Researcher: An isoleucine, the second of an adjacent pair, sits in a loop of our target, a bacterial methylated-DNA--[protein]-cysteine S-methyltransferase, with a nanobody's side chains gathered around it.

The target sequence is: MDSNKPFNQQCYDLLRQIPKGKVVTYADIAHRLGGKAYQAVGNAMANNPDVIIVPCHRVVNSNGAIGKYALGTEKKITLLQEEGVELDTDKGKVLNLDKQRHTFL

The starting nanobody is: QWQLVESGGGLVQAGGSLRLSCTASGFTIRNLYAGWYRQTAGNEREWVAFITPLGLDLYADSVKGRFTISRDNAKNTVYLQMNSLKPEDTAVYYCAAADHDENHVSWGQGTPVTVSS

This is the structural model for those sequences.
């Protein structure tokens, strides 16, 4: 990772690695960037200027909860389901998170 | 090689309508994410509308109810119907398409839209 980039851009570069049908957690991103800046990662997701192209909808909470999204939680659920992510929509959670989790390189 | 070519921009009076087209060549737009962003001088790019492979259409709050995105797979083309145009809609409009399976994004060169008051 290029640590001289703005923090948000470093987050978005990681997001581009997440394939369709996989998710990561906010903590996965924070730890990959060498820290515990969980709130800063959340702010980067909320301020994503290229929603969908830069797939911030693929970022969920560590307990599997789908969480917030710039276009609303309902659209996040629909996008994840369309991409093949298995969800418990009643509980708003990703099923079997570890099976559907992308590991950053 | 992937190419996206926008057309349909121009000058229009406030309250008027324009229809933008974005035609893909070198790849099929079917089953891809495709949509529109816009940018004014000195500002960050703003997303406008997006259509998913299964036909879910998404809009920015600023254009909801006024703009409609659609896709014609037979013509390999995405359209943005812009109604009730306002001067603040003045921007260069860019088409984008994404193949997330190959982690590939393509952008058009942009088509300028000017809405006069």
């Amino acid at each position: 990772m290029d640590s001289n980039k703005p923090f948000n851009q470093q987050c978005y570069d990681l997001l581009r690695q997440i394939p369709k049908g996989k998710v990561v957690t906010y903590a996965d991103i924070a730890h990959r960037l060498g820290g515990k800046a969980y709130q800063a990662v959340g702010n980067a997701m909320a301020n994503n200027p290229d929603v969908i192209i830069v797939p911030c909808h693929r970022v969920v909470n560590s307990n599997g909860a789908i969480g917030k999204y710039a276009l609303g939680t309902e659209k996040k659920i629909t996008l994840l389901q369309e991409e093949g992510v298995e969800l418990d929509t009643d509980k708003g959670k990703v099923l079997n998170l570890d099976k559907q989790r992308h590991t950053f390189l | 090689q992937w190419q996206l070519v926008e057309s349909g921009g121009g000058l229009v009076q406030a309250g008027g309508s324009l229809r933008l087209s974005c035609t893909a060549s070198g790849f099929t737009i079917r089953n891809l994410y495709a949509g529109w962003y816009r940018q004014t001088a000195g500002n960050e790019r703003e997303w406008v509308a997006f259509i998913t492979p299964l036909g879910l259409d998404l809009y920015a709050d600023s254009v909801k109810g006024r703009f409609t995105i659609s896709r014609d797979n037979a013509k390999n083309t995405v359209y943005l119907q812009m109604n009730s145009l306002k001067p603040e809609d003045t921007a260069v409009y860019y088409c984008a398409a994404a193949d997330h399976d190959e982690n590939h994004v393509s952008w058009g060169q942009g088509t300028p839209v000017t809405v006069s008051s």

How do they meet, numbering each chain sequentially rather than by an antibody scheme?

Modeller: The structures are computed, and every change in binding reflects how a prediction model rates that variant's interface, with nothing measured. Your isoleucine is target I53, contacted by binder Y37, F50, A98 and V105. The binder's CDR2 also lies along a target helix bearing K75, T78, L79 and E82. Each round is compared with the reference, the best design so far.

Researcher: What happens with the binder substitution N103Y, in CDR3?

Modeller: The calculation has no real preference, so N103 stays. The asparagine only grazes target R16 and Q17, whereas tyrosine rests against both and hydrogen-bonds to the Q17 backbone. Added contact at this spot brings no predicted advantage.

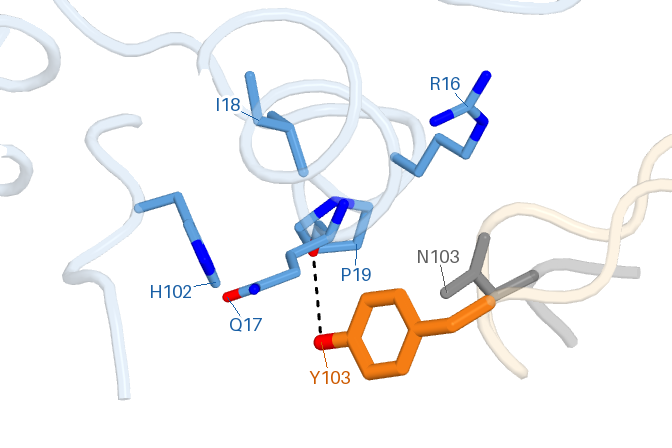
N103Y is shown near target R16, Q17, I18 and P19, with the old side chain gray, the new one orange and target residues blue. In every panel, a dashed line is a polar contact in that particular model; the discussion ignores those that don't recur across predictions.

Researcher: And D101S, in the same loop?

Modeller: It comes out level with the reference and is not kept. Binder D101 forms a salt bridge with target K20, while serine makes no lasting contact. The ion pair seems dispensable, perhaps because water competes well for both charges.

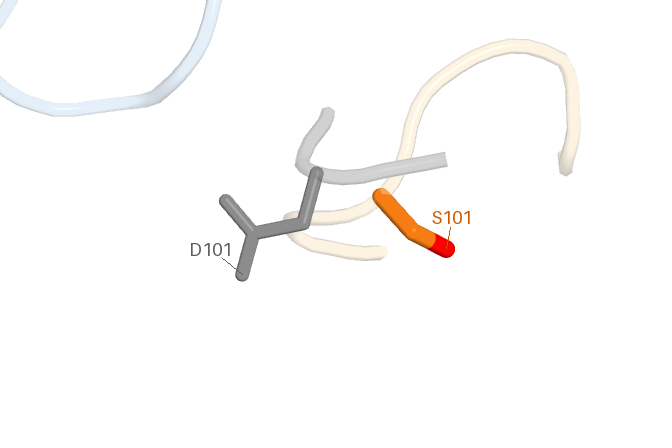
D101S is shown with the old binder laid onto the new pose and no target residue near enough to draw.

Researcher: What about N31D, in CDR1?

Modeller: It is neither favored nor disfavored, and N31 remains. Neither residue holds a steady contact with the target here, so the added negative charge presumably has little to act on.

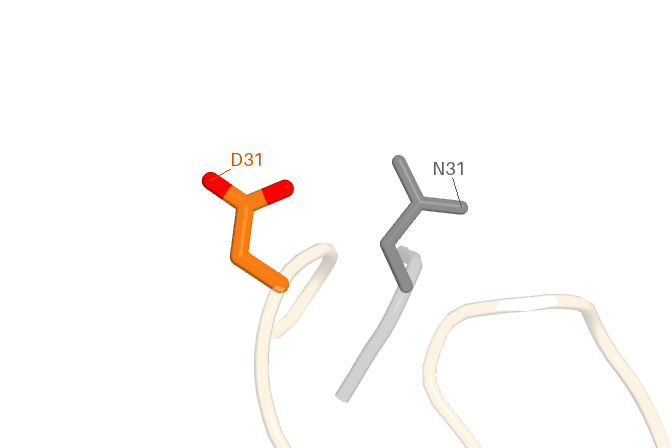
N31D is shown with no target residue within drawing range.

Researcher: How do T52S and L54K fare together in CDR2?

Modeller: The pair is strongly favored by the calculation and becomes the reference. Binder S52 keeps the hydrogen bond to target E82 but, lacking threonine's methyl group, no longer presses against it. Binder K54 lies against E82 and bonds to it through the backbone, just as leucine does.

Elsewhere, binder Y33 shifts from target I52 to K20. Binder Y37 trades its contacts with target V51 and I53 for contact with I52 and a hydrogen bond to D50. The interface may be settling differently, but this round alone cannot assign credit to either substitution.

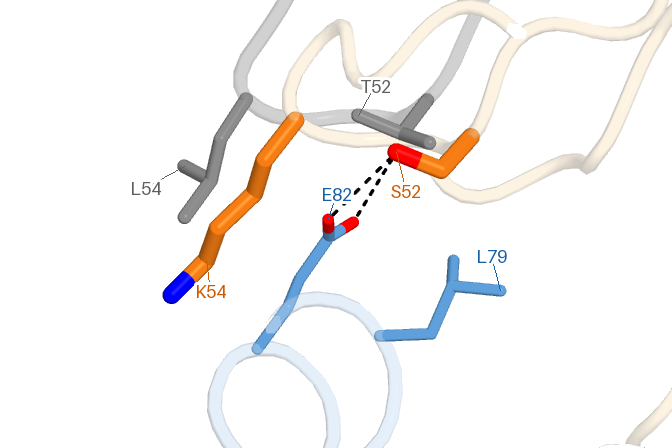
T52S and L54K are shown beside target L79 and E82.

Researcher: What does L56W do, further along CDR2?

Modeller: The calculation strongly disfavors it, so L56 stays. The leucine nestles against K75, T78 and L79 on the target helix, while the tryptophan variant cannot be placed with confidence. The double ring is plausibly too bulky, though there are no reliable new contacts to confirm that.

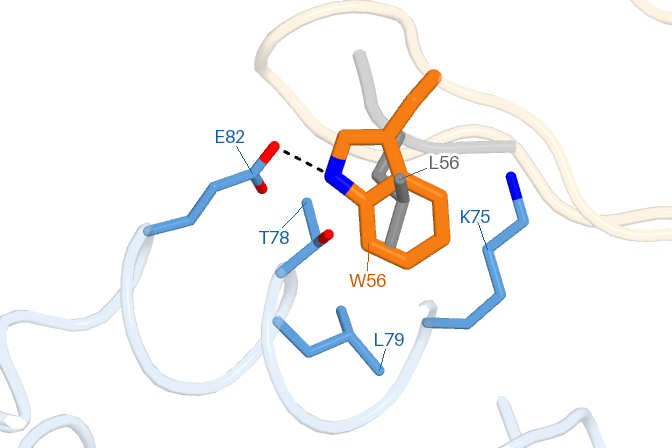
L56W is shown with target K75, T78, L79 and E82.

Researcher: And the nearby substitution L58W?

Modeller: That is also heavily disfavored, and the reference stands. Binder L58 contacts target Y69, L71 and K75, whereas tryptophan lies against K75, T78 and L79. Binder Y33 loses a hydrogen bond to target R58, and binder Y37 returns to target V51 and I53. The larger ring appears to leave leucine's niche and shift the wider interface.

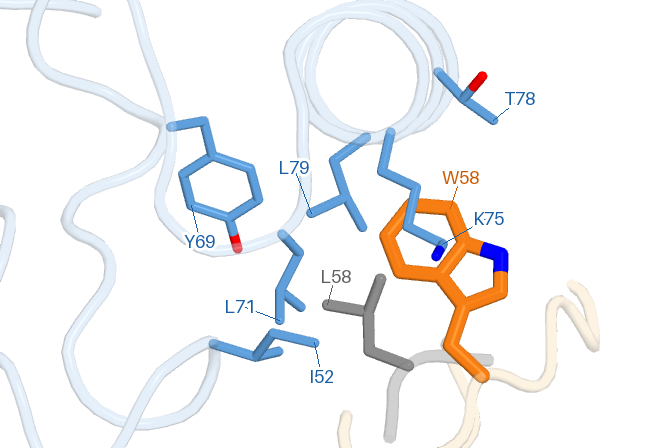
L58W is shown among target Y69, L71, K75, T78 and L79.

Researcher: How does L56F compare with the reference?

Modeller: It is disfavored, less severely than tryptophan there, and is dropped. Phenylalanine touches the same target K75, T78 and L79 as leucine. A salt bridge forms between binder R45 and target D50, while that between binder D57 and target K75 disappears. These contacts do not clearly explain the result, but a flat ring may fit the helix less well than a branched chain.

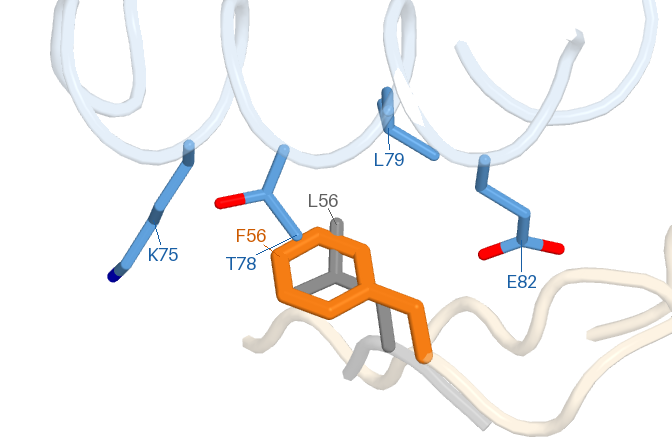
L56F is shown against target K75, T78, L79 and E82.

Researcher: What about L56R?

Modeller: Arginine is strongly disfavored by the calculation, and leucine is retained. Its contacts with target K75, T78 and L79 give way to a complex with no dependable arrangement. A long, charged side chain may suit this patch poorly, and all the replacements at binder position 56 are consistent with a preference for something compact and aliphatic.

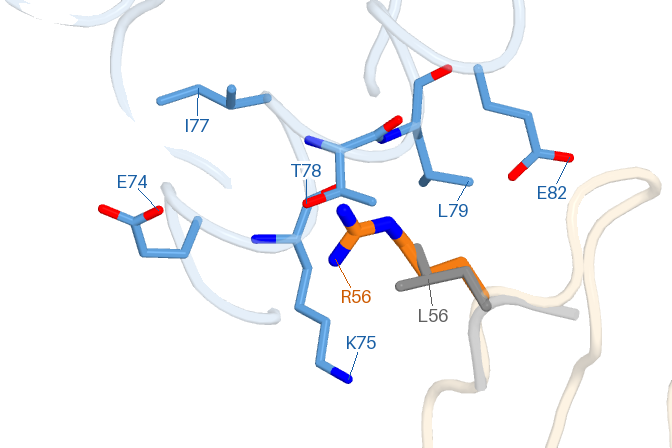
L56R is shown laid onto the earlier design's pose, near target E74, K75, T78, L79 and E82.

Researcher: What comes of D57G, next door in CDR2?

Modeller: The calculation favors it, and it joins the reference. Binder D57 has a salt bridge and a backbone hydrogen bond to target K75, which glycine merely brushes in this prediction. Meanwhile, the backbone of binder N31 gains a hydrogen bond to target K20, and binder Y33 moves from target K20 and R58 to I52 and L79. The local losses do not explain a gain. Glycine's backbone freedom may let the neighboring residues settle better.

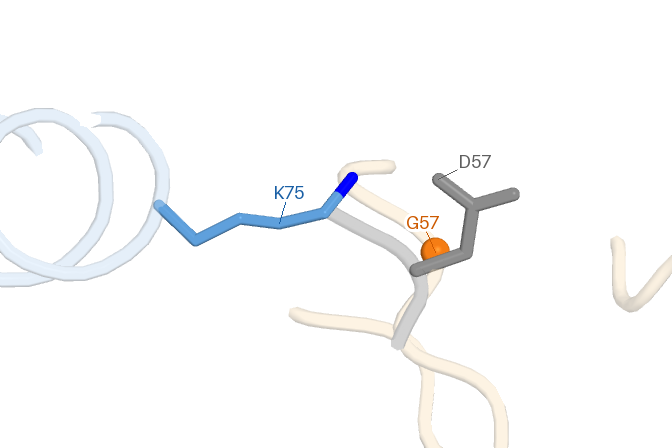
D57G is shown next to target K75.

Researcher: And K54L, which restores the starting residue there?

Modeller: The calculation is essentially indifferent, so K54 is carried forward. Both residues lean on target E82, with leucine adding a backbone hydrogen bond in this comparison. Lysine's charge therefore seems unnecessary. That points to T52S as the likelier source of the earlier gain, although the background now includes G57.

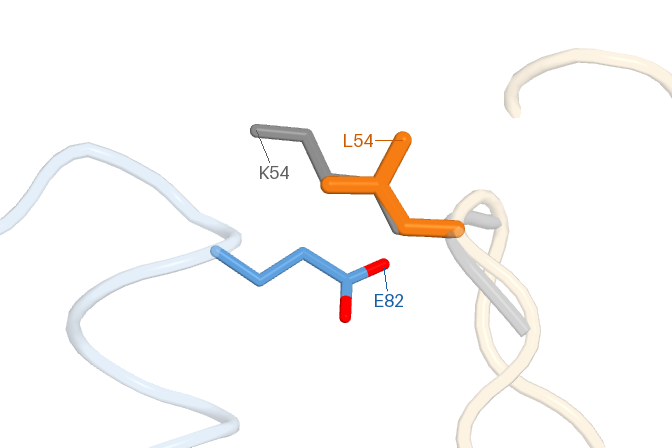
K54L is shown beside target E82.

Researcher: How does A34L, in CDR1, turn out?

Modeller: It is disfavored, and alanine stays. Binder A34 has no persistent target contact, and leucine only skims target I52. However, binder Y33 leaves target I52 and L79 for K20 and R58, and binder Y37 loses target I53. The extra bulk probably acts indirectly, by disturbing these neighbors.

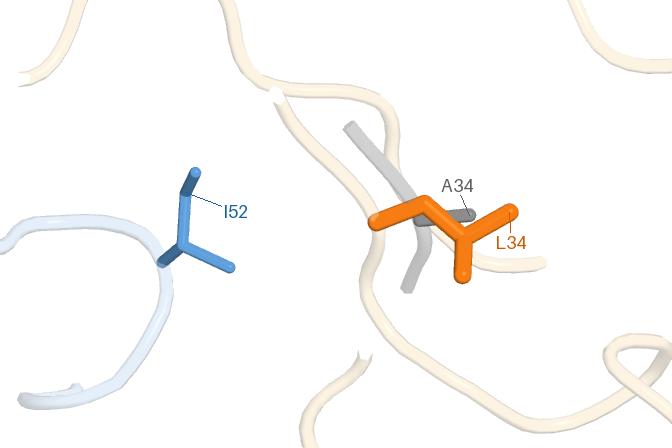
A34L is shown near target I52.

Researcher: What about Y59P in CDR2 combined with H100Y in CDR3?

Modeller: Together they are disfavored by a wide margin, and neither is kept. Binder H100 sits against target I52 and R58, hydrogen-bonding to R58 and the I52 backbone. Tyrosine lacks those bonds and lies on target I53 and P55 instead. Binder position 59 grazes target L71 either way. Losing histidine's bonds is a plausible cost, but proline could also distort the backbone, and the effects cannot be separated.

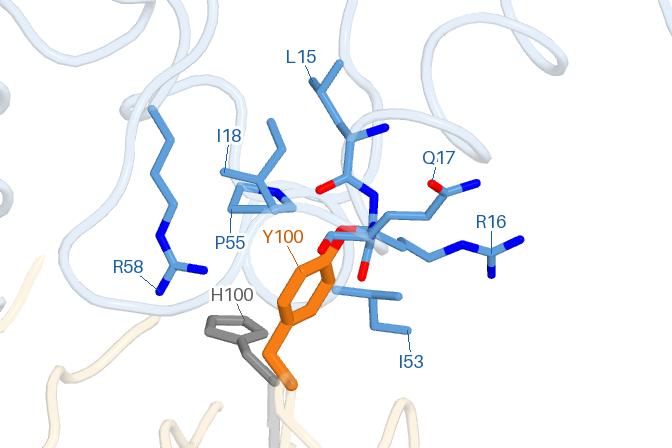
H100Y is shown with target R16, I53, P55 and R58.

Researcher: And A98V, in CDR3?

Modeller: Valine is favored by the calculation, giving a new reference. Alanine scarcely reaches target I53, whereas valine sits firmly against it. Its additional methyl groups probably fill a small hydrophobic gap.

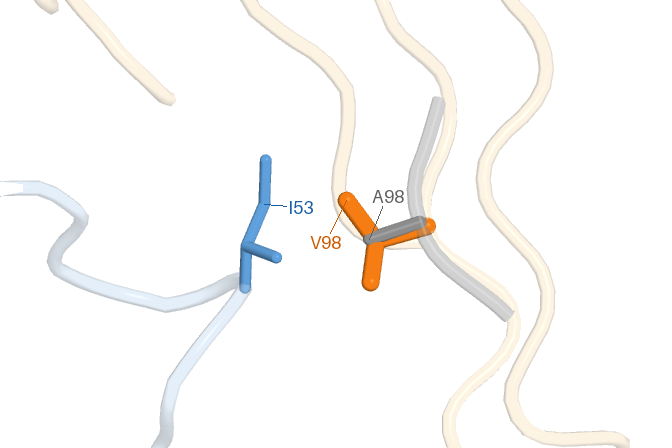
A98V is shown beside target I53.

Researcher: What happens with Y33V in CDR1 plus K54E in CDR2?

Modeller: The calculation sharply disfavors the combination, leaving the reference unchanged. Binder Y33 contacts target I52, L79 and E83 and hydrogen-bonds to E83, while binder K54 lies against target E82 with a backbone hydrogen bond. The variant has no trustworthy placement. Valine lacks tyrosine's reach and hydroxyl, and glutamate may repel E82, so either or both could be responsible.

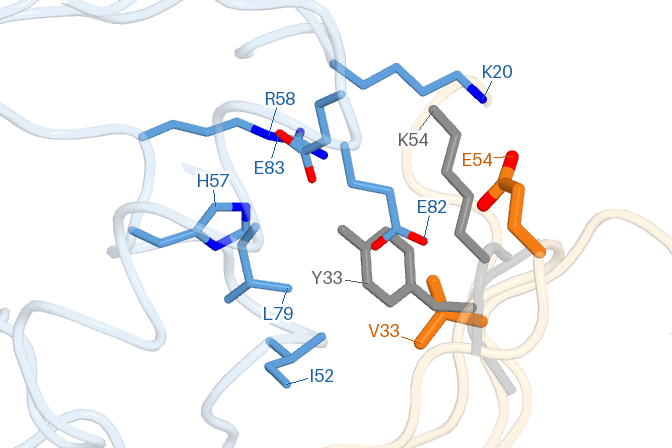
Y33V and K54E are shown with target I52, L79, E82 and E83.

Researcher: How about V98W with N103V, both in CDR3?

Modeller: This pair is strongly disfavored and is set aside. Tryptophan still contacts target I53, but binder V105 and W107 lose their hold on it, and binder N31 loses its backbone bond to target K20. At binder position 103, a faint contact with target R16 vanishes. Crowding around I53 is a reasonable inference, although V98W is not assessed alone.

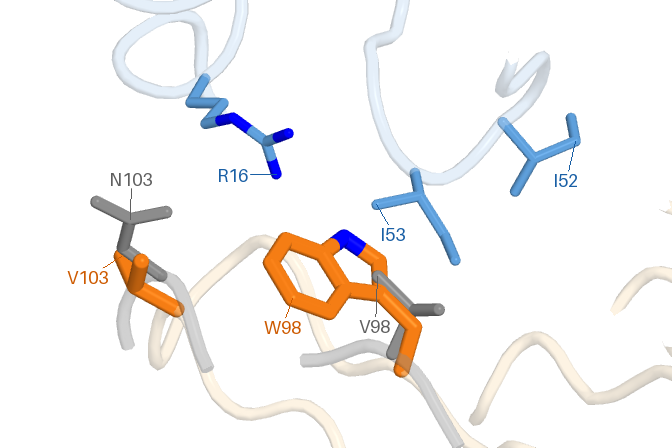
V98W and N103V are shown with target R16, I52 and I53.

Researcher: What does Y59E do in CDR2?

Modeller: It makes no appreciable difference to the calculation, so Y59 remains. Tyrosine lightly touches target L71, and glutamate brushes both L71 and K75 without forming a salt bridge. Binder L58 loses contact with target L79 at no evident cost. The ring at position 59 seems dispensable.

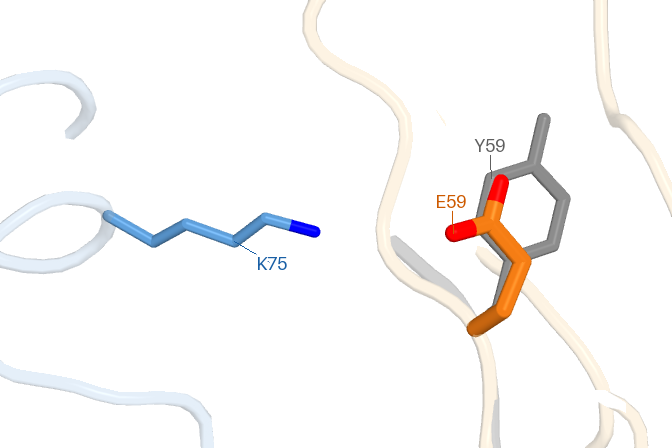
Y59E is shown near target K75.

Researcher: Which design ranks highest overall?

Modeller: The one carrying T52S, L54K, D57G and A98V, which the calculation strongly favors over the start. Its interface is predicted with confidence.

Its sequence is: QWQLVESGGGLVQAGGSLRLSCTASGFTIRNLYAGWYRQTAGNEREWVAFISPKGLGLYADSVKGRFTISRDNAKNTVYLQMNSLKPEDTAVYYCAAVDHDENHVSWGQGTPVTVSS

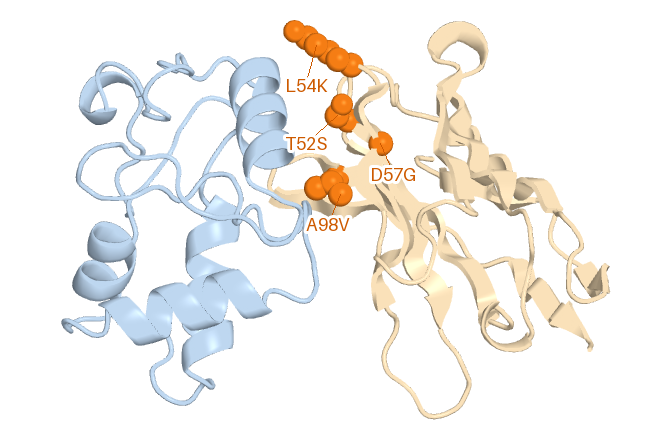
The whole final complex is shown with the target pale blue, the binder pale orange and the side chains that differ from the start as orange spheres.

Researcher: What does this target want from a binder?

Modeller: The predictions favor a closely fitted hydrophobic surround for target I53, made of valine at binder position 98 alongside Y37, F50, V105 and W107. Binder W47 covers target V51 and L71. Along the target helix, they favor leucines at binder positions 56 and 58, with glycine between them, its backbone bonding to target K75 in the final model.

Hydrogen bonds border this core, from binder S52 to target E82, binder Y33 to target E83, binder Y37 to target D50, and binder H100 to target R58 and the I52 backbone. A small hydroxyl side chain seems to suit position 52. Y33 and H100 look worth keeping, though each is replaced only in a paired substitution.

The single substitutions at binder positions 31, 54, 59, 101 and 103 matter little. The predictions argue against aromatic rings or arginine at 56, tryptophan at 58 and leucine at 34. With less certainty, since each comes paired with another change, they also argue against glutamate at 54, proline at 59 and tryptophan at 98.